# Learning a nanobody interface one mutation at a time

The target is the glycosyl hydrolase 115 C-terminal domain-containing protein from Clostridiaceae.

Target sequence: MDVAIKFPICNIIACEDIAINSEQKMYICNPFTGSSGKIMKRFFTYTVIQGIPNGEQIFKIQLLDSGNKLVKQTDETKVKVEENLIRAKTQWTNIMFQQSGEHSLRVLLKCNNFFEVIGSSNLYIK

Starting nanobody, numbered sequentially along the chain: QVQLVETGGGLVQPGGSLRLSCTASGFTVSSYSMTWYRQAPGKQRELVAVISKFDGSTNYTDSVRGRFTISRDNTKNMVYLQMNSLKPEDTAVYYCNVFLNTSWGQGTQVTVSS

A model of the two together, with the target as the first chain:
């Protein structure tokens, strides 16, 4: 019998841009799952975390190469969570990939004094 | 029914070792990030160790790093906490849980005293 255990649901996607129009409507522009080049001057990730406890939460995002080595990570982001939800736009600039293959974007949540991965998305670099 | 049953606690002298076991039923431990927490009398429950569902990596609170090891046995559906070099400040009720789950079992008492 399957048992419903509540674990946060975390989705992260890479895209070329995130735009907000005059009606505060958000557009995720040209989402992608890879790059044909090893230099990306600018891109964005959009992250949605559902089922996270309310109150102060701290998260960060890591980009790892195909050998699970850190390419780049964000600073820690402090968010006051309401309605068990985080929505976050993150800009990445001047990313130089040293390896080809399956890279990963990992979202980490701080618990006490250490970080736990709560979601991941792949990014293939040719 | 989901259940987590902690065993292996007891009375031990400083510098001693204990191995705690967590038997899970109703779900597969490898499908979740699994944790050990502890609660000393009059204190808030604190996270001690975690083993990640994503890659099996482990992490620990600073006060136990190097002394405690979390592990899992997927064939037995169990999670363990090996506690070495125990100190009086490790005295607490220890709880196994799924990361961020808010339902707790009875725990197992660890008492470290001279």
């Amino acid at each position: 019998m399957d048992v419903a255990i509540k674990f946060p649901i975390c989705n992260i996607i890479a895209c070329e841009d995130i735009a907000i129009n005059s009606e505060q409507k958000m557009y995720i522009c040209n989402p992608f799952t890879g790059s044909s080049g090893k230099i990306m001057k600018r891109f964005f990730t959009y992250t949605v975390i559902q089922g996270i406890p309310n109150g102060e939460q701290i998260f960060k995002i890591q980009l790892l190469d195909s050998g699970n080595k850190l390419v780049k990570q964000t600073d820690e982001t402090k968010v006051k969570v309401e309605e068990n939800l985080i929505r976050a736009k993150t800009q990445w600039t001047n990313i130089m990939f040293q390896q080809s293959g399956e890279h990963s974007l990992r979202v980490l949540l701080k618990c006490n004094n250490f970080f736990e991965v709560i979601g991941s998305s792949n990014l293939y670099i040719k | 029914q989901v259940q987590l049953v902690e065993t292996g606690g007891g009375l031990v002298q400083p510098g001693g070792s204990l191995r705690l076991s967590c038997t899970a039923s109703g779900f597969t431990v490898s499908s979740y990030s699994m944790t050990w927490y502890r609660q000393a009398p009059g204190k808030q429950r604190e996270l001690v160790a975690v083993i990640s569902k994503f890659d099996g990596s482990t992490n620990y609170t600073d006060s136990v790093r190097g002394r405690f090891t979390i592990s899992r046995d997927n064939t037995k559906n169990m999670v363990y906490l090996q506690m070495n070099s125990l100190k009086p400040e490790d005295t607490a009720v220890y709880y196994c849980n799924v990361f961020l789950n808010t339902s707790w079992g009875q725990g197992t008492q660890v008492t470290v005293s001279s």

Every structure and every binding outcome described here is computed by a model; none has been measured.

1. D55 sits in CDR2, the second of the nanobody's three binding loops, and forms a salt bridge with target R106. D55E keeps the negative charge on a side chain one carbon longer. Relative to the parent sequence, meaning the best design so far, is the D55E variant predicted to be a tighter or a looser binder? Neither; predicted affinity is about the same, and the parent sequence stays. E55 still pairs with R106, probably because the charge is what matters most to that contact.

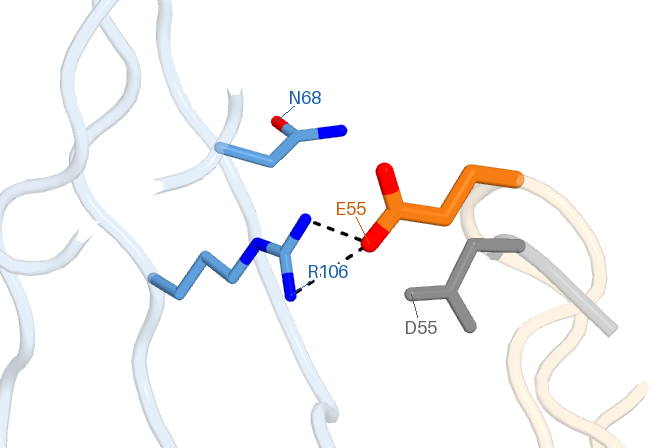
Close-up of D55E with target residues N68 and R106; the old side chain is gray, the new one orange and the target's residues blue. The close-ups each come from a single predicted structure, whose polar contacts are dashed; the text goes by what most predictions agree on, which may be fewer bonds.

2. S33, in CDR1, is a small residue that hydrogen-bonds to target E116 and packs against it. What is the predicted net effect on binding when the parent sequence is altered to give the S33H variant? A net loss, so S33 is kept. The model finds no placement it trusts for this variant, so there are no new contacts to read. A likely reason is size: histidine's ring is much bulkier than serine's side chain.

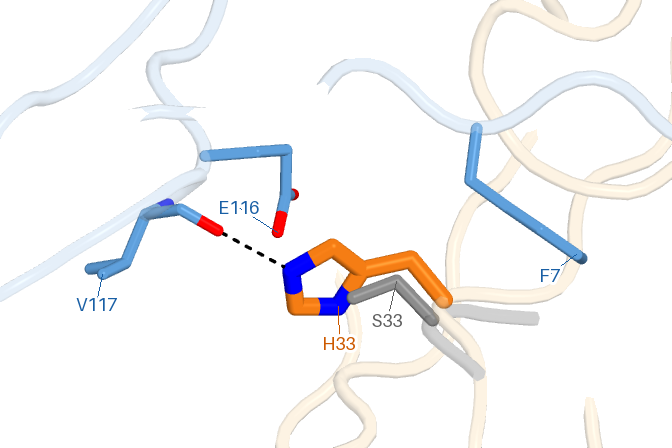
Close-up of S33H with target residues F7, E116 and V117.

3. L100, in CDR3, packs against target P8 and P53. L100P swaps a flexible nonpolar side chain for a compact, rigid ring. Is the L100P variant predicted to be a stronger binder? Yes, stronger, and it becomes the parent sequence. P100 touches P8, I52, P53 and L109. Elsewhere, the binder's V2 and F27 now reach F7 and its L4 reaches I5, while K53 loses F7 and D55 loses its salt bridge with R106. The wider nonpolar contact around position 100 may outweigh those losses.

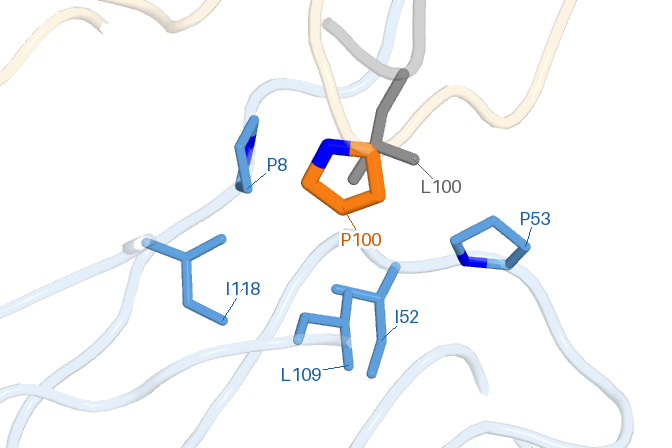
Close-up of L100P with target residues P8, I52, P53, L109 and I118.

4. K53, in CDR2, now lies near target E116 and I118 but makes little contact with either. K53W replaces its charged chain with a large aromatic one. Would you rate K53W as positive, negative or null for predicted affinity? Negative, and by a large margin, so K53 stays. The model gives no dependable pose, and the parent's contacts alone do not explain so steep a drop.

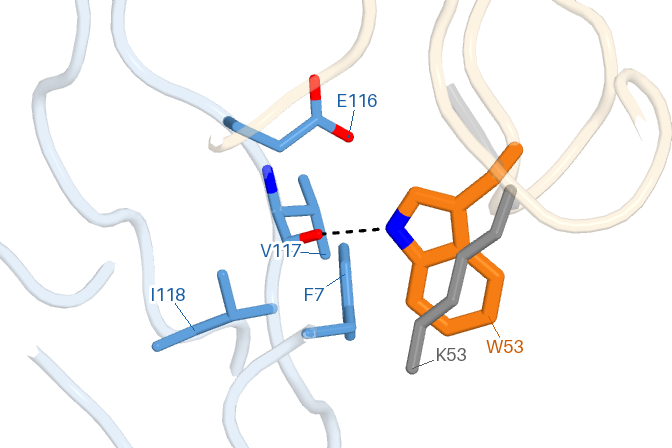
Close-up of K53W, on the parent carrying L100P, with target residues F7, E116, V117 and I118.

5. F99, in CDR3, packs against target L109, C111, E116 and I118. F99S puts a small polar side chain in its place. What is the expected binding outcome of F99S? Much diminished binding, according to the model, and the parent sequence is unchanged. No reliable pose emerges. Serine is probably too small and too polar to replace the broad surface of the phenylalanine ring.

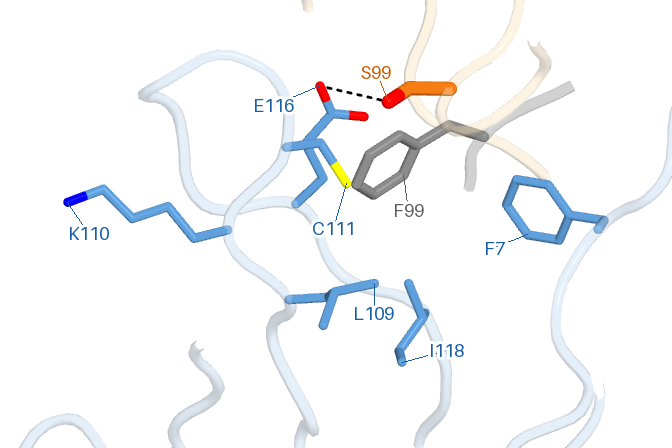
Close-up of F99S with target residues L109, C111, E116 and I118, among others.

6. V50, in CDR2, packs on target F114 and E116. Is the V50P variant predicted to bind more tightly or more loosely than the parent sequence? Far more loosely, so V50 remains. The model cannot place the variant with confidence. Proline is nonpolar too, so lost greasiness is an unlikely cause; its ring restricts the backbone, which may not suit this position.

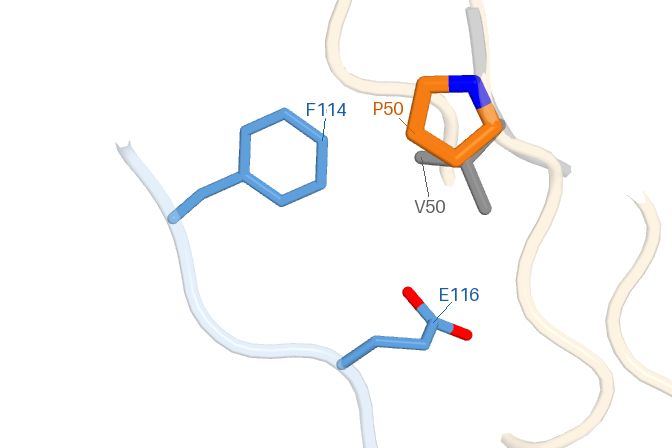
Close-up of V50P, laid onto the earlier design's pose, with target residues F114 and E116.

7. N59, also in CDR2, packs on target F114 through a polar side chain. What does the model predict as the net effect of changing the parent sequence to the N59I variant? A large net loss, and N59 is retained. I59 still packs on F114, but the whole pose shifts: the binder's V2 and F27 give up F7 and L4 gives up I5, while V2 picks up A4, and F27 and Y32 pick up I5. The local contact survives, so it cannot explain the result; the shift may be part of the story.

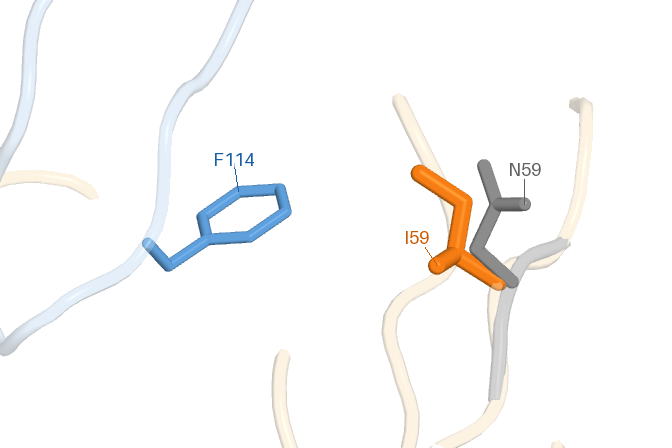
Close-up of N59I, with the old binder laid onto the new pose, and target residue F114.

8. T102, in CDR3, packs on target I52 and P53. T102S removes one methyl group and keeps the hydroxyl. Is the T102S variant predicted to be the stronger binder? Yes, and the mutation is carried forward. S102 keeps P53 but lets go of I52, while the side chain of neighbouring N101 gains a hydrogen bond to the backbone of K6. The smaller residue may give this stretch room to settle differently.

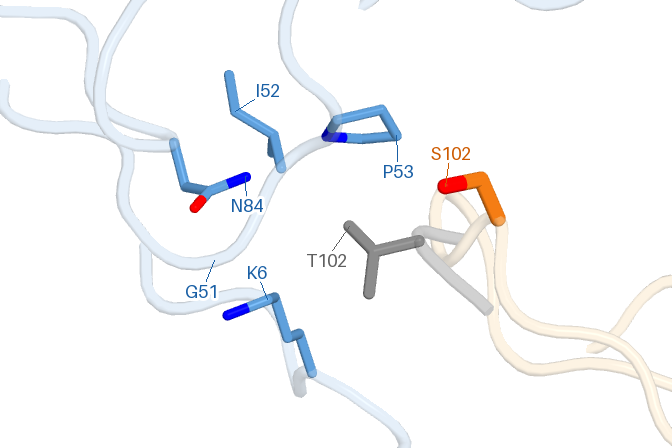
Close-up of T102S with target residues K6, I52 and P53, among others.

9. K53W returns, now on a parent sequence that carries both L100P and T102S. K53 still makes only marginal contact with target E116 and I118. Is K53W positive, negative or null for predicted affinity this time? Negative again, and strongly so; K53 stays. The model still offers no trustworthy pose. Whatever hinders tryptophan here, T102S does not appear to relieve it.

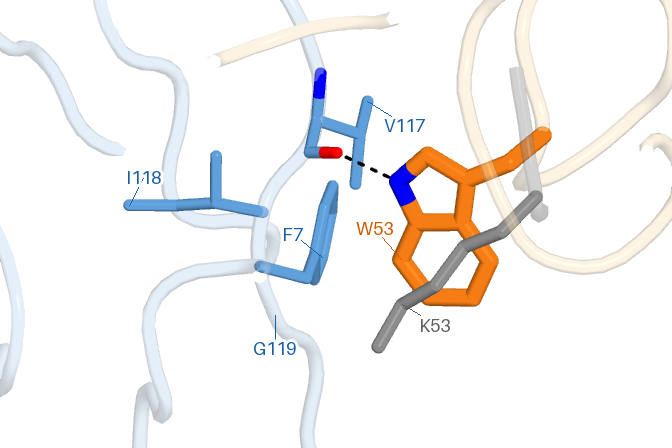
Close-up of K53W, on the parent carrying L100P and T102S, with target residues F7, V117, I118 and G119.

10. S52, in CDR2, hydrogen-bonds to target E116. S52T keeps the hydroxyl and adds a methyl group. What binding outcome would you expect from S52T? The prediction is severely diminished binding, so S52 is kept. There is no confident placement to examine. Since threonine can still hydrogen-bond, the added bulk is the likelier problem.

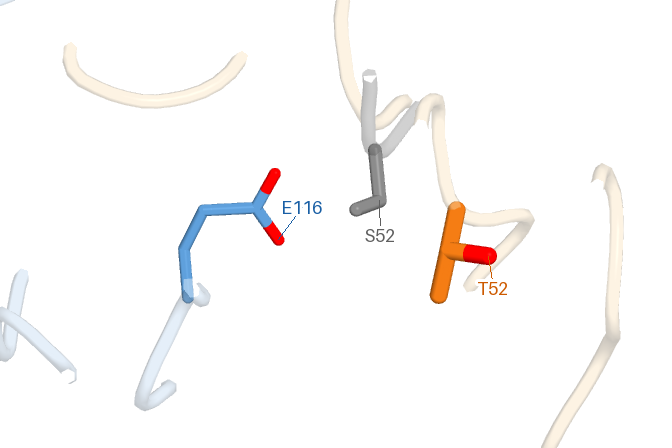
Close-up of S52T with target residue E116.

11. P100, the CDR3 residue introduced earlier, packs on target P8, I52, P53 and L109. P100I offers a larger, more flexible nonpolar side chain. Is the P100I variant predicted to be a tighter or a looser binder than the parent sequence? Much looser, and P100 stays. The model settles on no credible pose. Isoleucine is nonpolar as well, so greasiness alone does not seem to be enough; proline's compact, rigid shape may matter.

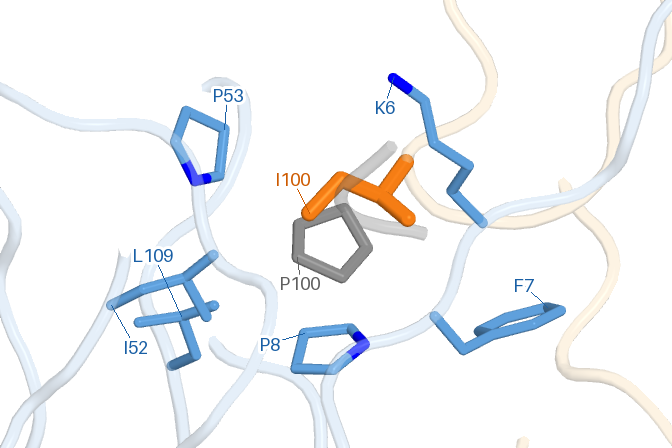
Close-up of P100I with target residues P8, I52, P53 and L109, among others.

12. At the same position, P100R brings in a long, positively charged side chain where P100 meets P8, I52, P53 and L109 of the target. What is the predicted net effect on binding? A large net loss, so the parent sequence is unchanged. Again the pose is too uncertain to read. A charged chain is probably a poor match for a mostly nonpolar patch.

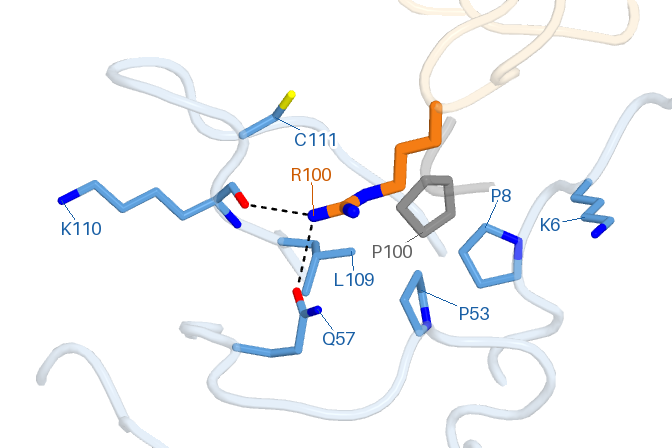
Close-up of P100R with target residues P8, P53 and L109, among others.

13. V50 packs on target F114 and E116. V50I extends it by a single carbon and keeps it nonpolar. Is the V50I variant predicted to be a stronger binder? Yes, stronger, and it becomes the parent sequence. I50 touches the same two target residues, while the binder's F54 loses its contact with I118. The slightly larger side chain may fill the space beside F114 better.

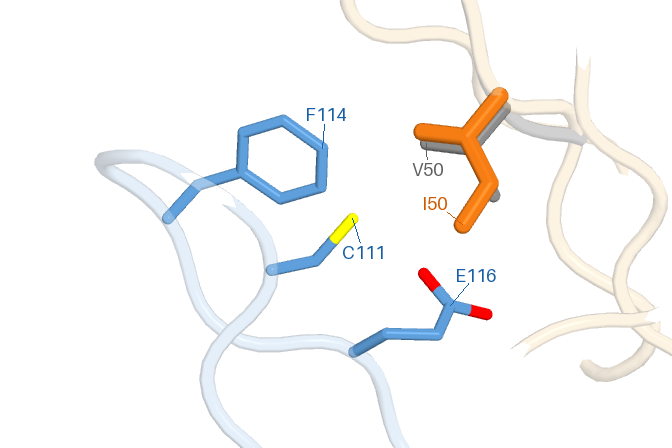
Close-up of V50I with target residues C111, F114 and E116.

14. F54, in CDR2, packs on target V117 and S120. F54I trades its aromatic ring for a smaller nonpolar side chain. Positive, negative or null for predicted affinity? Null, most likely, so F54 is kept. I54 holds V117 but not S120. Elsewhere, the K53 side chain gains a hydrogen bond to the backbone of I118, and P100 gains I118 while F99 loses it. These small gains and losses may roughly cancel.

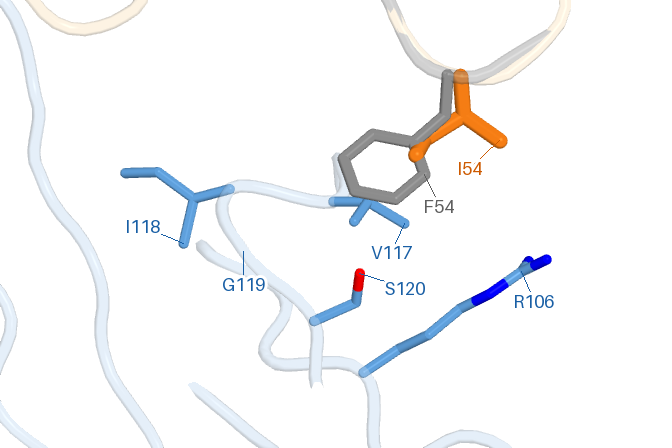
Close-up of F54I with target residues R106, V117, I118, G119 and S120.

15. K53W comes up once more, now with I50 in the parent sequence. K53 still has only slight contact with target E116 and I118. What is the expected binding outcome? Improved binding, the model predicts, and W53 is carried forward. Its side chain hydrogen-bonds to the backbone of V117, and the binder's Q3 now packs on D2. The parent differs from that of the previous K53W attempt only by V50I, so tryptophan's predicted benefit seems to depend on I50, though the contacts do not show how.

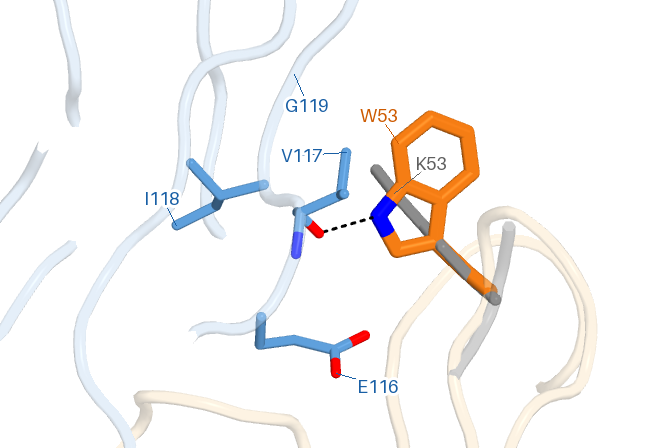
Close-up of K53W, on the parent carrying L100P, T102S and V50I, with target residues E116, V117, I118 and G119.

16. S103, near the end of CDR3, uses its side chain to hydrogen-bond to the backbone of target A4. S103D introduces a negative charge. Is the S103D variant predicted to bind more tightly or more loosely than the parent sequence? Neither; the two come out about level, and S103 stays. D103 packs on A4 and forms a salt bridge with K6, which may make up for the lost hydrogen bond.

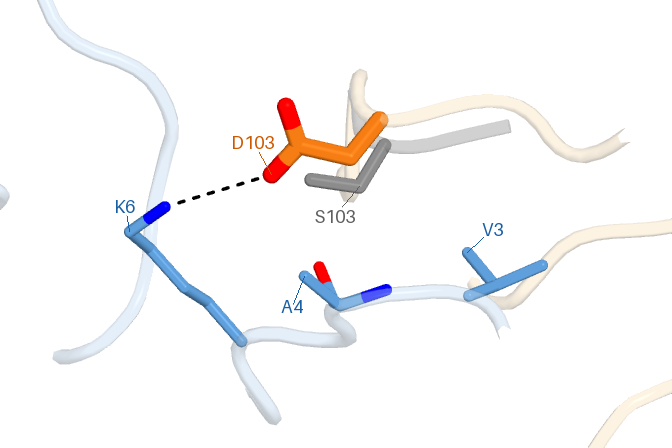
Close-up of S103D with target residues V3, A4 and K6.

17. S103P tests the same position with a ring that has no hydroxyl, where S103 hydrogen-bonds to the backbone of target A4. What is the predicted net effect on binding? A net loss, so S103 is kept. P103 only grazes I5. N101 gains packing on P53, but the binder's V2 and L4 lose I5 and Q3 loses D2. Proline's side chain cannot form the hydrogen bond that serine's does, which probably contributes.

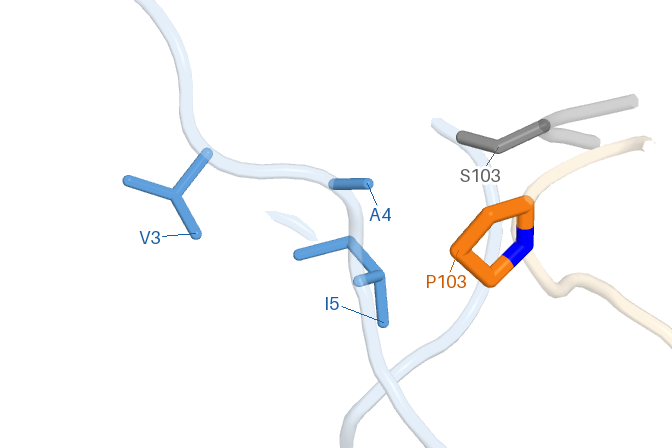
Close-up of S103P with target residues V3, A4 and I5.

18. F27, in CDR1, packs on target F7. F27G removes the side chain altogether. Is the F27G variant predicted to be a stronger binder? No, it is a far weaker one, and F27 stays. G27 keeps no lasting contact with the target. V2 gains a backbone-to-backbone hydrogen bond with I5, W53 packs on V117 and V98 on P8, but V2 loses its packing on I5, Q3 loses D2 and L47 loses C111. Losing the aromatic surface against F7 is the likeliest cause.

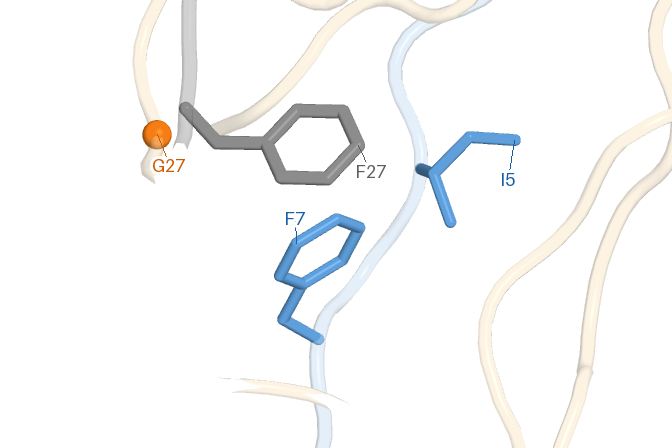
Close-up of F27G with target residues I5 and F7.

The best design overall carries L100P/T102S/V50I/K53W, and its predicted binding is far stronger than that of the starting nanobody.

Final nanobody sequence: QVQLVETGGGLVQPGGSLRLSCTASGFTVSSYSMTWYRQAPGKQRELVAIISWFDGSTNYTDSVRGRFTISRDNTKNMVYLQMNSLKPEDTAVYYCNVFPNSSWGQGTQVTVSS

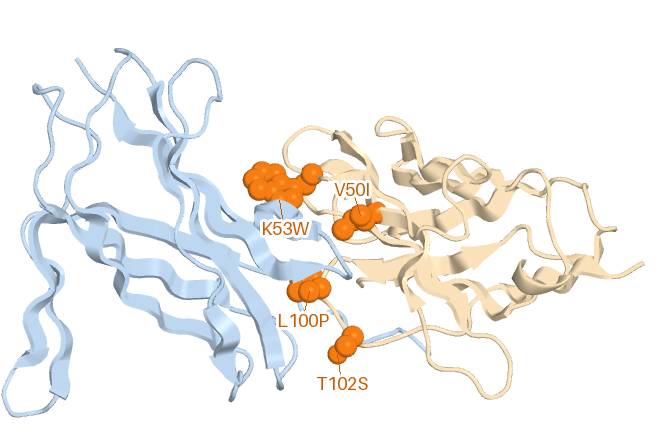
The whole final complex, with the target in pale blue, the binder in pale orange and the side chains that differ from the start as orange spheres.

What does this target want from a binder? The predictions favor nonpolar and aromatic side chains over its greasy surface, with small polar groups at a few set points. Binder F27 against F7, and F99 against L109, C111 and E116, look like anchors: keep them aromatic, since glycine at 27 and serine at 99 both fare far worse.

Position 50, facing F114 and E116, favors a branched nonpolar side chain, isoleucine over valine, and not proline. Position 100 does favor proline, against P8, I52, P53 and L109. Leucine is workable there, but isoleucine and arginine are predicted to be much poorer, so being nonpolar is not sufficient.

Near E116, keep serine at 33 and 52; the larger residues tried, histidine and threonine respectively, are disfavored. Serine is also preferred to threonine at 102, beside P53. At 103, serine or aspartate serves about equally well near A4 and K6, while proline does not. Asparagine at 59 is favored over isoleucine, although contact with F114 does not explain why.

Some positions are more tolerant. Phenylalanine and isoleucine at 54 come out about level. So do aspartate and glutamate at 55 in the starting design, and the salt bridge to R106 is absent from the improved designs, so it does not seem essential.

Finally, test a mutation again when its surroundings change. Tryptophan at 53 is predicted to be harmful beside V50 and helpful beside I50. The binder's framework residues V2, L4 and L47 also touch the target in the final model, but no mutation tests them, so their importance remains open.